The starting design was an 88-residue helical minibinder directed at a bacterial BrnT family toxin. The structures and binding effects described here are model predictions, and experiments might show something different.

Target sequence: MNLIYNGFEWDKGNTDKSFLKHGVSCEEAEQIFGLDPFIFEDSKHSTLQEKRFIALGETISAKLLFIAFTLRKNLLRIISARPMSQKERTWHENQRKKESF

Starting binder sequence: QLRAAIAAARRFLETQLPPEERAETIDYFDRLVSRYERRHGRSRSSPARERNFFNVFFHYVSRKFRDDPAILERLKRLQDRADAAFLQ

Modelled complex:
């Protein structure tokens, strides 16, 4: 999908969460959104009031991340960021091979 | 166009930042540009993808220099020009 947003929203509730839990910095998590990630709606966690999304993408250093996020008033709010699981990495690799050719 | 926006952003980094911060910040930007271009090339880019790319760059610089209002104001003007170009 085409993602439209005006920047990132960080506050005390999400600034250190992913780093403390998964070793993923705010900077790393942000990078994937500029590098054309795969984006899906997370229907399990979406509500009528606030849709949740999942992004699968890579950082400048090719680190592969799974990111849960939402959009609030055109700002992208990262809820959690972690390394991809093995299944997610395999899926991501296969999709990128299709795009390359 | 994307090349014009990249050139303007690079010129901003070369001229508007404290000299001691330029090398690290330019390295980050050049690596971000390199990764983006490897993935998309000119034919697979789009205004939305270009805007999302620059949002990451603008936020990185904004966070790095959050205590410098003069830099933030100059960055905002660059961002406004880039956003206008991508929405045209």
């Amino acid at each position: 999908m085409n993602l439209i947003y005006n920047g990132f929203e960080w506050d005390k509730g999400n600034t250190d969460k992913s780093f403390l839990k998964h070793g993923v910095s705010c900077e790393e998590a942000e990078q994937i959104f500029g590098l054309d990630p795969f984006i899906f709606e997370d229907s399990k966690h979406s509500t009528l009031q606030e849709k949740r999304f999942i992004a699968l993408g890579e950082t400048i250093s090719a680190k592969l991340l799974f990111i849960a996020f939402t959009l609030r008033k055109n700002l992208l709010r990262i809820i959690s960021a972690r390394p991809m699981s093995q299944k997610e990495r395999t899926w991501h690799e296969n999709q990128r091979k299709k795009e390359s050719f | 166009q994307l090349r014009a926006a990249i050139a303007a952003a690079r010129r901003f980094l070369e001229t508007q930042l404290p000299p001691e911060e330029r090398a690290e910040t330019i390295d980050y930007f050049d690596r971000l540009v390199s990764r983006y271009e490897r993935r998309h090339g000119r034919s697979r880019s789009s205004p939305a993808r270009e805007r999302n790319f620059f949002n990451v760059f603008f936020h990185y610089v904004s966070r790095k220099f959050r205590d410098d209002p003069a830099i933030l104001e100059r960055l905002k003007r660059l961002q406004d020009r880039a956003d206008a170009a991508f929405l045209q």

The binder met the toxin mainly through its second and third helices. Helix 2 laid Y28, R31, L32 and Y36 over a greasy patch formed by target L35 and I60, while R35 and R39 paired with target E58. Helix 3 ran from the target's N-terminal loop, around Y5 and F8, to the acidic E27 and E30 on a target helix.

## Variant 1: H59T

The binder bearing H59->T was predicted to engage the target more tightly than the starting design. On helix 3, H59 had rested against target F8 and E30 and hydrogen-bonded to E30. Threonine gave up that bond but still touched both residues, and binder V56 picked up target Q31. The smaller side chain may have let the helix settle more comfortably. This became the parent sequence, the base for further substitutions.

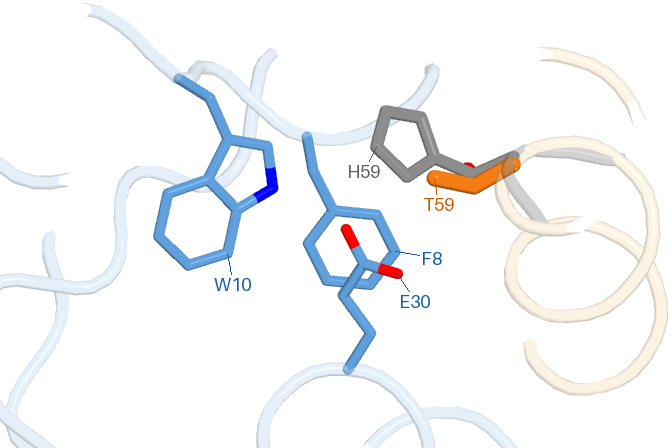
H59->T beside target F8, W10 and E30, with the old side chain in gray, the new one in orange and target residues in blue. Here and below, any dashes link polar atoms that lie close in one sampled model; the description keeps to bonds found in a majority of the models.

## Variant 2: R35A, Y36F, R51A

As far as predicted binding went, R35->A, Y36->F and R51->A were together neutral. Alanine 35 kept in touch with target L35 and I60 but lost A62 and the salt bridge to E58. Position 36 only grazed the target with either ring, and alanine 51 dropped the hydrogen bonds to target Y5 and N6. Those exposed polar contacts seemed dispensable in this combination. The parent sequence stayed.

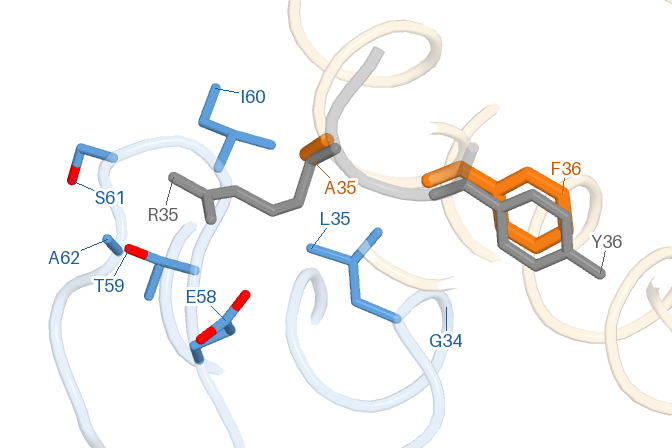
R35->A and Y36->F near target G34, L35, E58 and I60.

## Variant 3: V56M, R63L

The V56->M and R63->L variant was predicted to bind far worse, and was dropped. In the parent sequence, V56 nestled among target F8, E30, Q31 and G34, and R63 formed a salt bridge with E30. The variant could not be placed reliably on the target, leaving no new contacts to explain the loss or to assign it to either substitution.

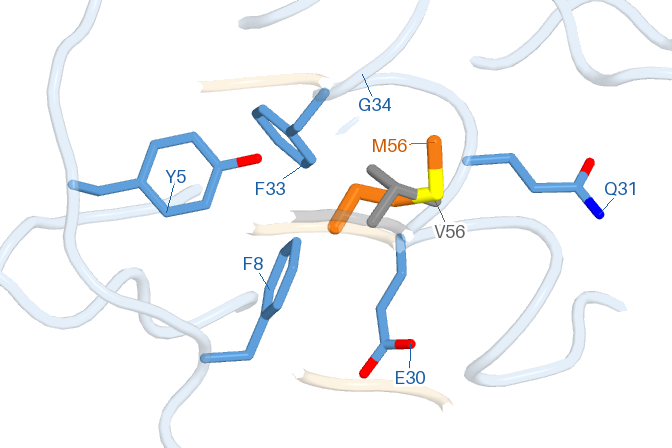
V56->M with target F8, E30, Q31 and G34.

## Variant 4: A4R, N55V

With A4->R and N55->V, the modelled grip on the target was tighter than before. Position 4, on helix 1, made no lasting contact either way. Valine 55 lost asparagine's hydrogen bond to the backbone of target Y5 but stayed against that residue, while binder V56 traded target Q31 for F33. A nonpolar neighbor plausibly suits the tyrosine ring, though the substitutions were not separated. Both were carried forward.

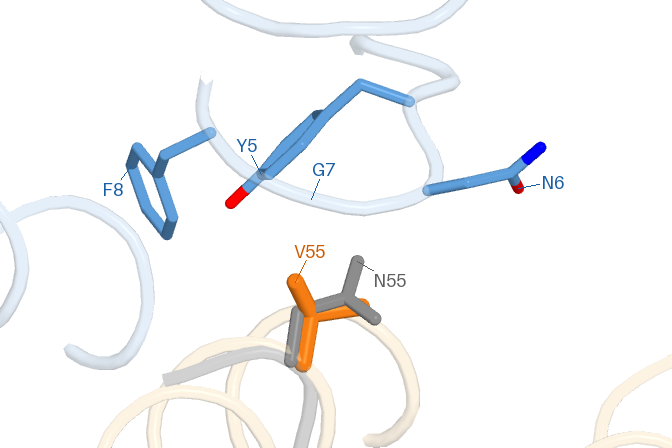
N55->V beside target Y5, N6, G7 and F8.

## Variant 5: L32I, A48G, R49F

For L32->I, A48->G and R49->F, predicted binding was down. Isoleucine 32 preserved the contacts with target L35 and I60. Glycine 48, however, let go of target N2, and phenylalanine 49 could not replace arginine's salt bridge to target D36, which binder H40 also stopped touching. Leaving that aspartate without these partners may have been costly. None of the substitutions was kept.

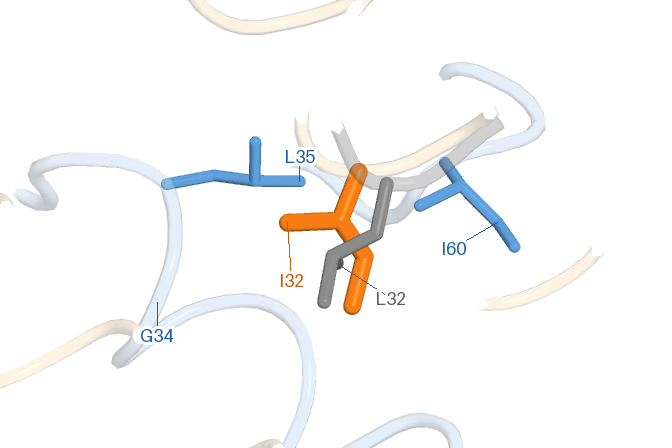
L32->I next to target G34, L35 and I60.

## Variant 6: L32G, A48G, R63E

The combination of L32->G, A48->G and R63->E was computed to be unfavorable for binding. Glycine 32 removed the leucine that had covered target L35 and I60, and glycine 48 only skimmed the target's N-terminus. Glutamate 63 put a negative charge near target E27 and E30, where arginine had been attracted. The binder shifted position, and its R39 lost target E58. Lost packing, repulsion and glycine's poor fit in helices could all have contributed. The parent sequence was retained.

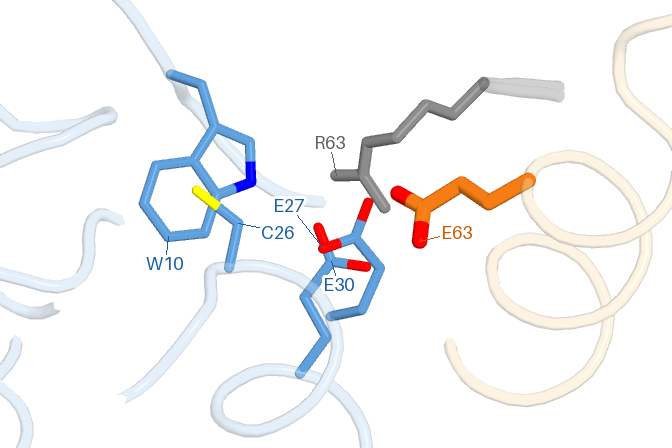
R63->E near target W10, C26, E27 and E30.

## Variant 7: Y36F

The binder bearing Y36->F alone was expected to engage the target about as tightly as the parent sequence. Tyrosine had leaned on target L35, whereas phenylalanine just brushed G34 and L35. The hydroxyl had no hydrogen bond to the target, which may explain why removing it mattered little. Tyrosine stayed.

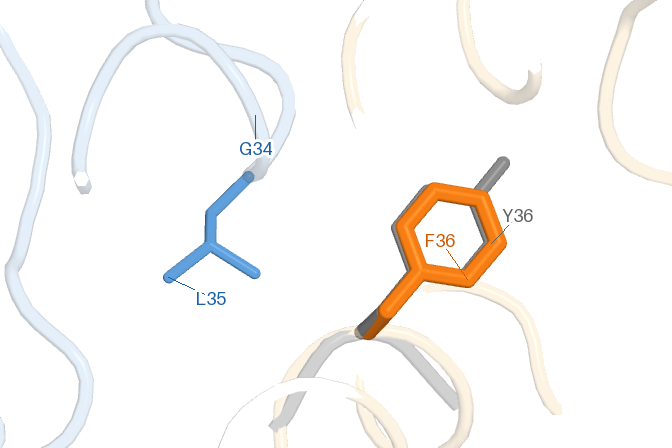
Y36->F beside target G34 and L35.

## Variant 8: I26L, A48V, R49Q

For predicted binding, I26->L, A48->V and R49->Q were jointly beneficial. Position 26 lay outside the interface. Valine 48 reached target I4 as well as N2, extending the nonpolar contact at the start of helix 3. Glutamine 49 replaced the salt bridge to target D36 with a hydrogen bond, and binder R39 switched from target E58 to D36 and E99. The aspartate thus kept a charged partner while also holding a neutral one. This became the parent sequence.

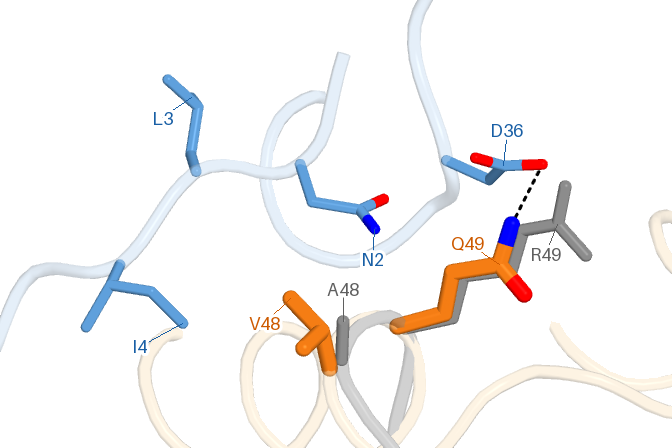
A48->V and R49->Q with target N2, L3, I4 and D36.

## Variant 9: R35F, H40E, N52K

The variant with R35->F, H40->E and N52->K bound worse in the model. Phenylalanine 35 lay against target L35, E58 and I60 but could form no salt bridge. Lysine 52 retained asparagine's contacts with target L3 and Y5. Glutamate 40 lost histidine's contact with target D36, and binder R39 left D36 for E58. An acid close to that aspartate is a plausible culprit, though it was not tested alone. The variant was set aside.

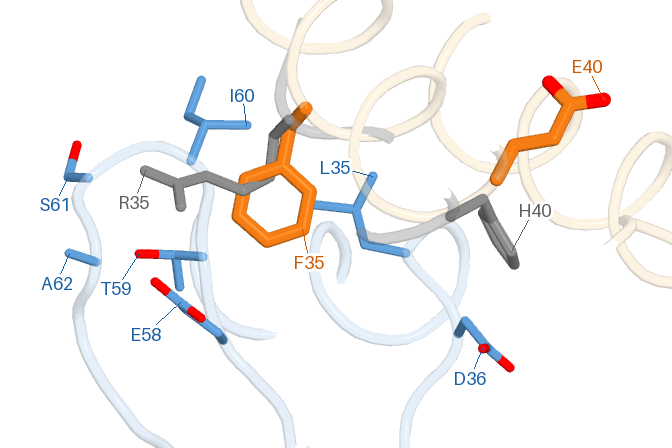
R35->F and H40->E with target L35, D36, E58 and I60.

## Variant 10: R31W, R51V

After R31->W and R51->V, the predicted grip was looser than before. Tryptophan 31 added target S61 to the existing I60 contact. Valine 51 lost the hydrogen bonds to target Y5 and N6, and binder N52 lost its bond to the L3 backbone. A weaker hold on this loop may have mattered, but variant 2 had tolerated losing R51, so the cause is uncertain. Neither substitution was kept.

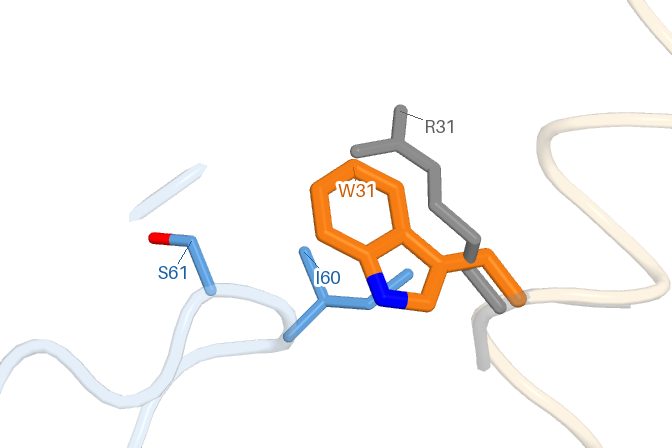
R31->W beside target I60 and S61.

## Variant 11: S34A, Y36F, K64Q

With S34->A, Y36->F and K64->Q, computed binding was flat. Positions 34 and 64 had no persistent target contact before or after, and phenylalanine 36 rested on target L35 as tyrosine had. Binder N52 slipped off target Y5 without evident cost. The parent sequence was unchanged.

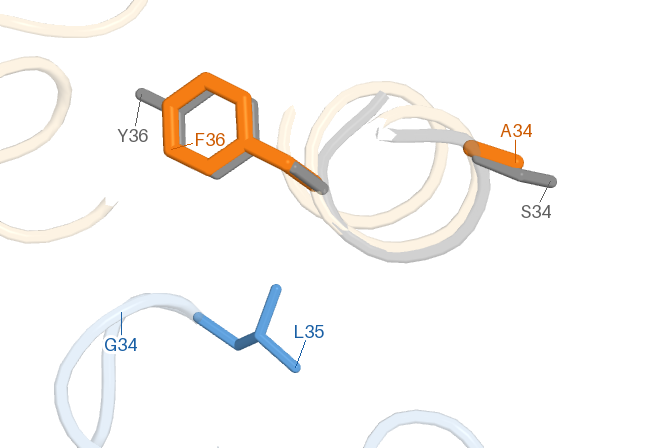
Y36->F and S34->A, with target G34 and L35.

## Variant 12: V48A, Q49R, V55N

Reverting three positions with V48->A, Q49->R and V55->N was predicted to be strongly unfavorable. Arginine 49 recovered its salt bridge to target D36, and asparagine 55 its hydrogen bond to the Y5 backbone. But alanine 48 lost target N2 and I4, binder N52 lost its bond to L3, and V56 left F33 for Q31. R4 and L26 were still present, suggesting that the earlier gains owed more to these helix 3 positions as a group. The reversions were discarded.

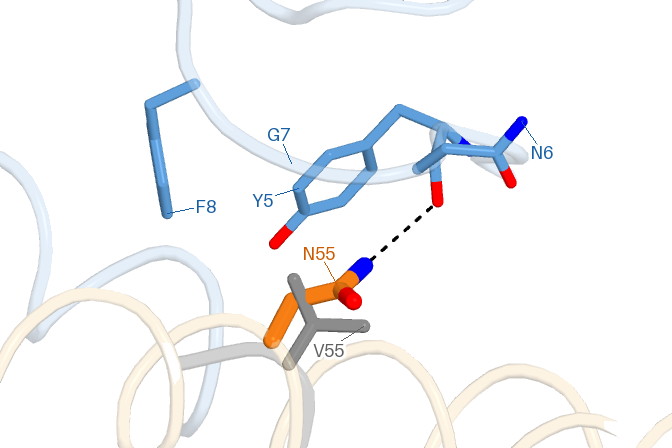
V55->N beside target Y5, N6, G7 and F8.

## Variant 13: A70E

The binder bearing A70->E was modelled to hold the target about as tightly as the parent sequence. Neither side chain at this helix 4 position made lasting contact with the toxin, so the added charge probably had little to act on. It was not adopted.

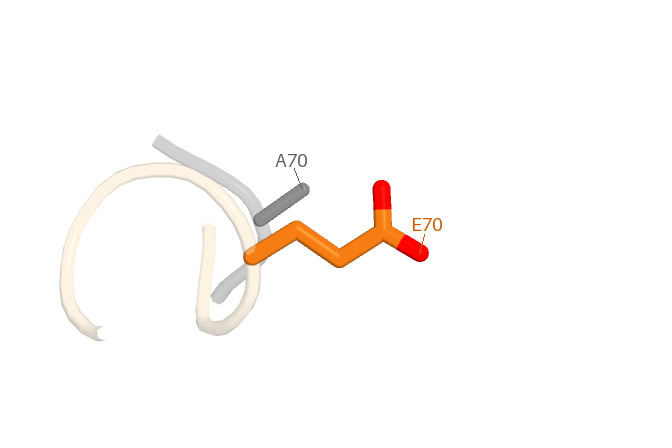
A70->E, with no target residue close enough to draw.

## Variant 14: R35A, F53L, V56Y

In terms of predicted binding, R35->A, F53->L and V56->Y were beneficial as a set. Alanine 35 stayed on target L35 and I60, while binder R38 took over the salt bridge to E58 and hydrogen-bonded to the T59 backbone. Position 53 only grazed target G34 with either residue. Tyrosine 56 lay against target E30 and Q31, giving up valine's contacts with F8, F33 and G34, and binder Y28 gained a hydrogen bond to Q31.

Shortening residue 35 may have made room for R38, though the same substitution brought no gain in variant 2. All three entered the parent sequence.

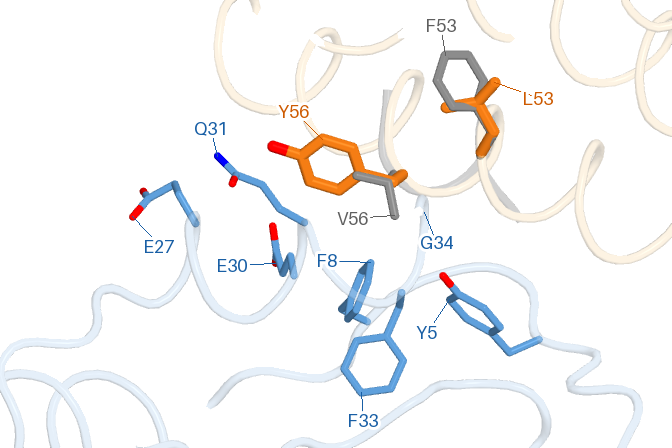
V56->Y and F53->L with target F8, E30, Q31, F33 and G34.

## Variant 15: R63G

The R63->G variant was predicted to bind about as well as the parent sequence. Glycine removed the salt bridge to target E30 and offered nothing in its place. That ion pair apparently added little here, perhaps because water competes well for exposed charges. Arginine was retained.

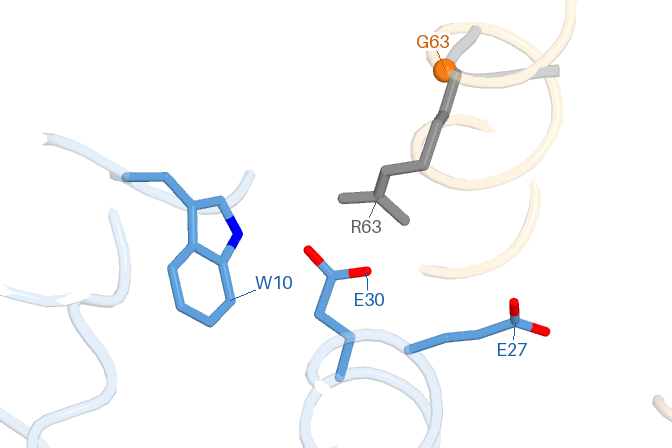
R63->G near target W10, E27 and E30.

## Variant 16: Y36F, H40F, R51A

With Y36->F, H40->F and R51->A, the computed grip loosened. Phenylalanine 36 kept target L35. Phenylalanine 40 still touched target D36 but could not hydrogen-bond to it as histidine had, and alanine 51 released target Y5 and N6. Binder R38 also lost E58, T59 and A62. Since the substitutions at 36 and 51 had been tolerated earlier, suspicion falls on position 40, although the parent sequence had changed since then. The variant was not kept.

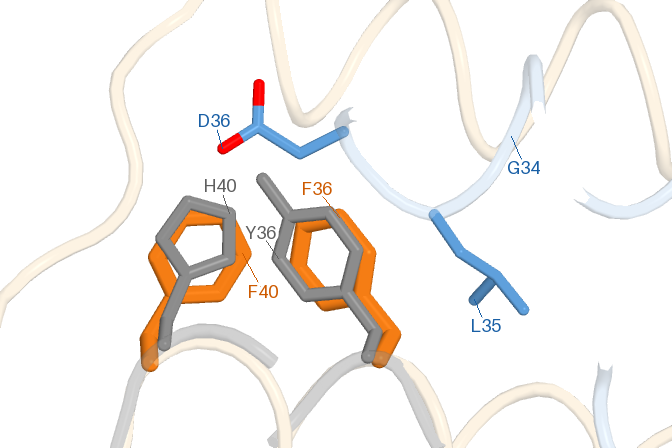
Y36->F and H40->F with target G34, L35 and D36.

## The final design

The best design was variant 14, with a confidently modelled interface and far better predicted binding than the start. It carried A4->R, I26->L, R35->A, A48->V, R49->Q, F53->L, N55->V, V56->Y and H59->T.

Final binder sequence: QLRRAIAAARRFLETQLPPEERAETLDYFDRLVSAYERRHGRSRSSPVQERNLFVYFFTYVSRKFRDDPAILERLKRLQDRADAAFLQ

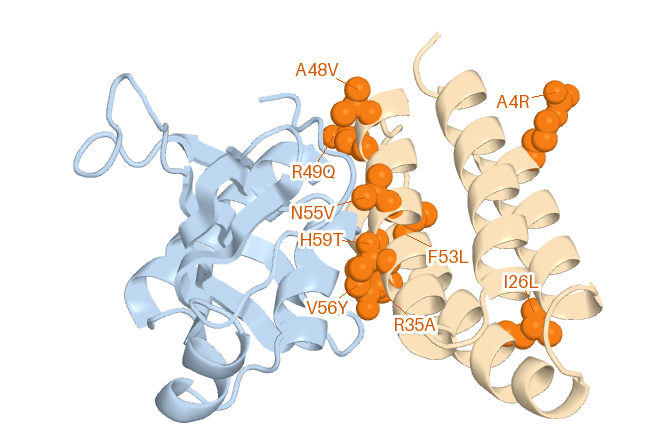
The final complex, with the target in pale blue, the binder in pale orange and side chains that differ from the start as orange spheres.

## What this target wants

On helix 2, the predictions favor nonpolar cover for target L35 and I60, supplied by binder Y28, L32, A35 and either tyrosine or phenylalanine at 36. Beside that patch they favor hydrogen-bond donors and positive charges: binder R38 at target E58, and R39, H40 and Q49 around target D36.

On helix 3, they favor compact side chains toward the target's N-terminal loop, with valine at 48 and 55 and threonine at 59 against target F8. Binder R51 and N52 supply hydrogen bonds to that loop, and Y56 lies over target E30 and Q31. Only the threonine's benefit was isolated, so the other preferences rest on combinations and modelled contacts.

The predictions argue against acids at 40 or 63 facing the target's own acids, phenylalanine in place of the donors to D36, glycine at 32 or 48, and the pairing of M56 with L63, all of which appeared in multiple substitutions that fared worse. Salt bridges were not automatically valuable: the one from R63 could go with little predicted effect.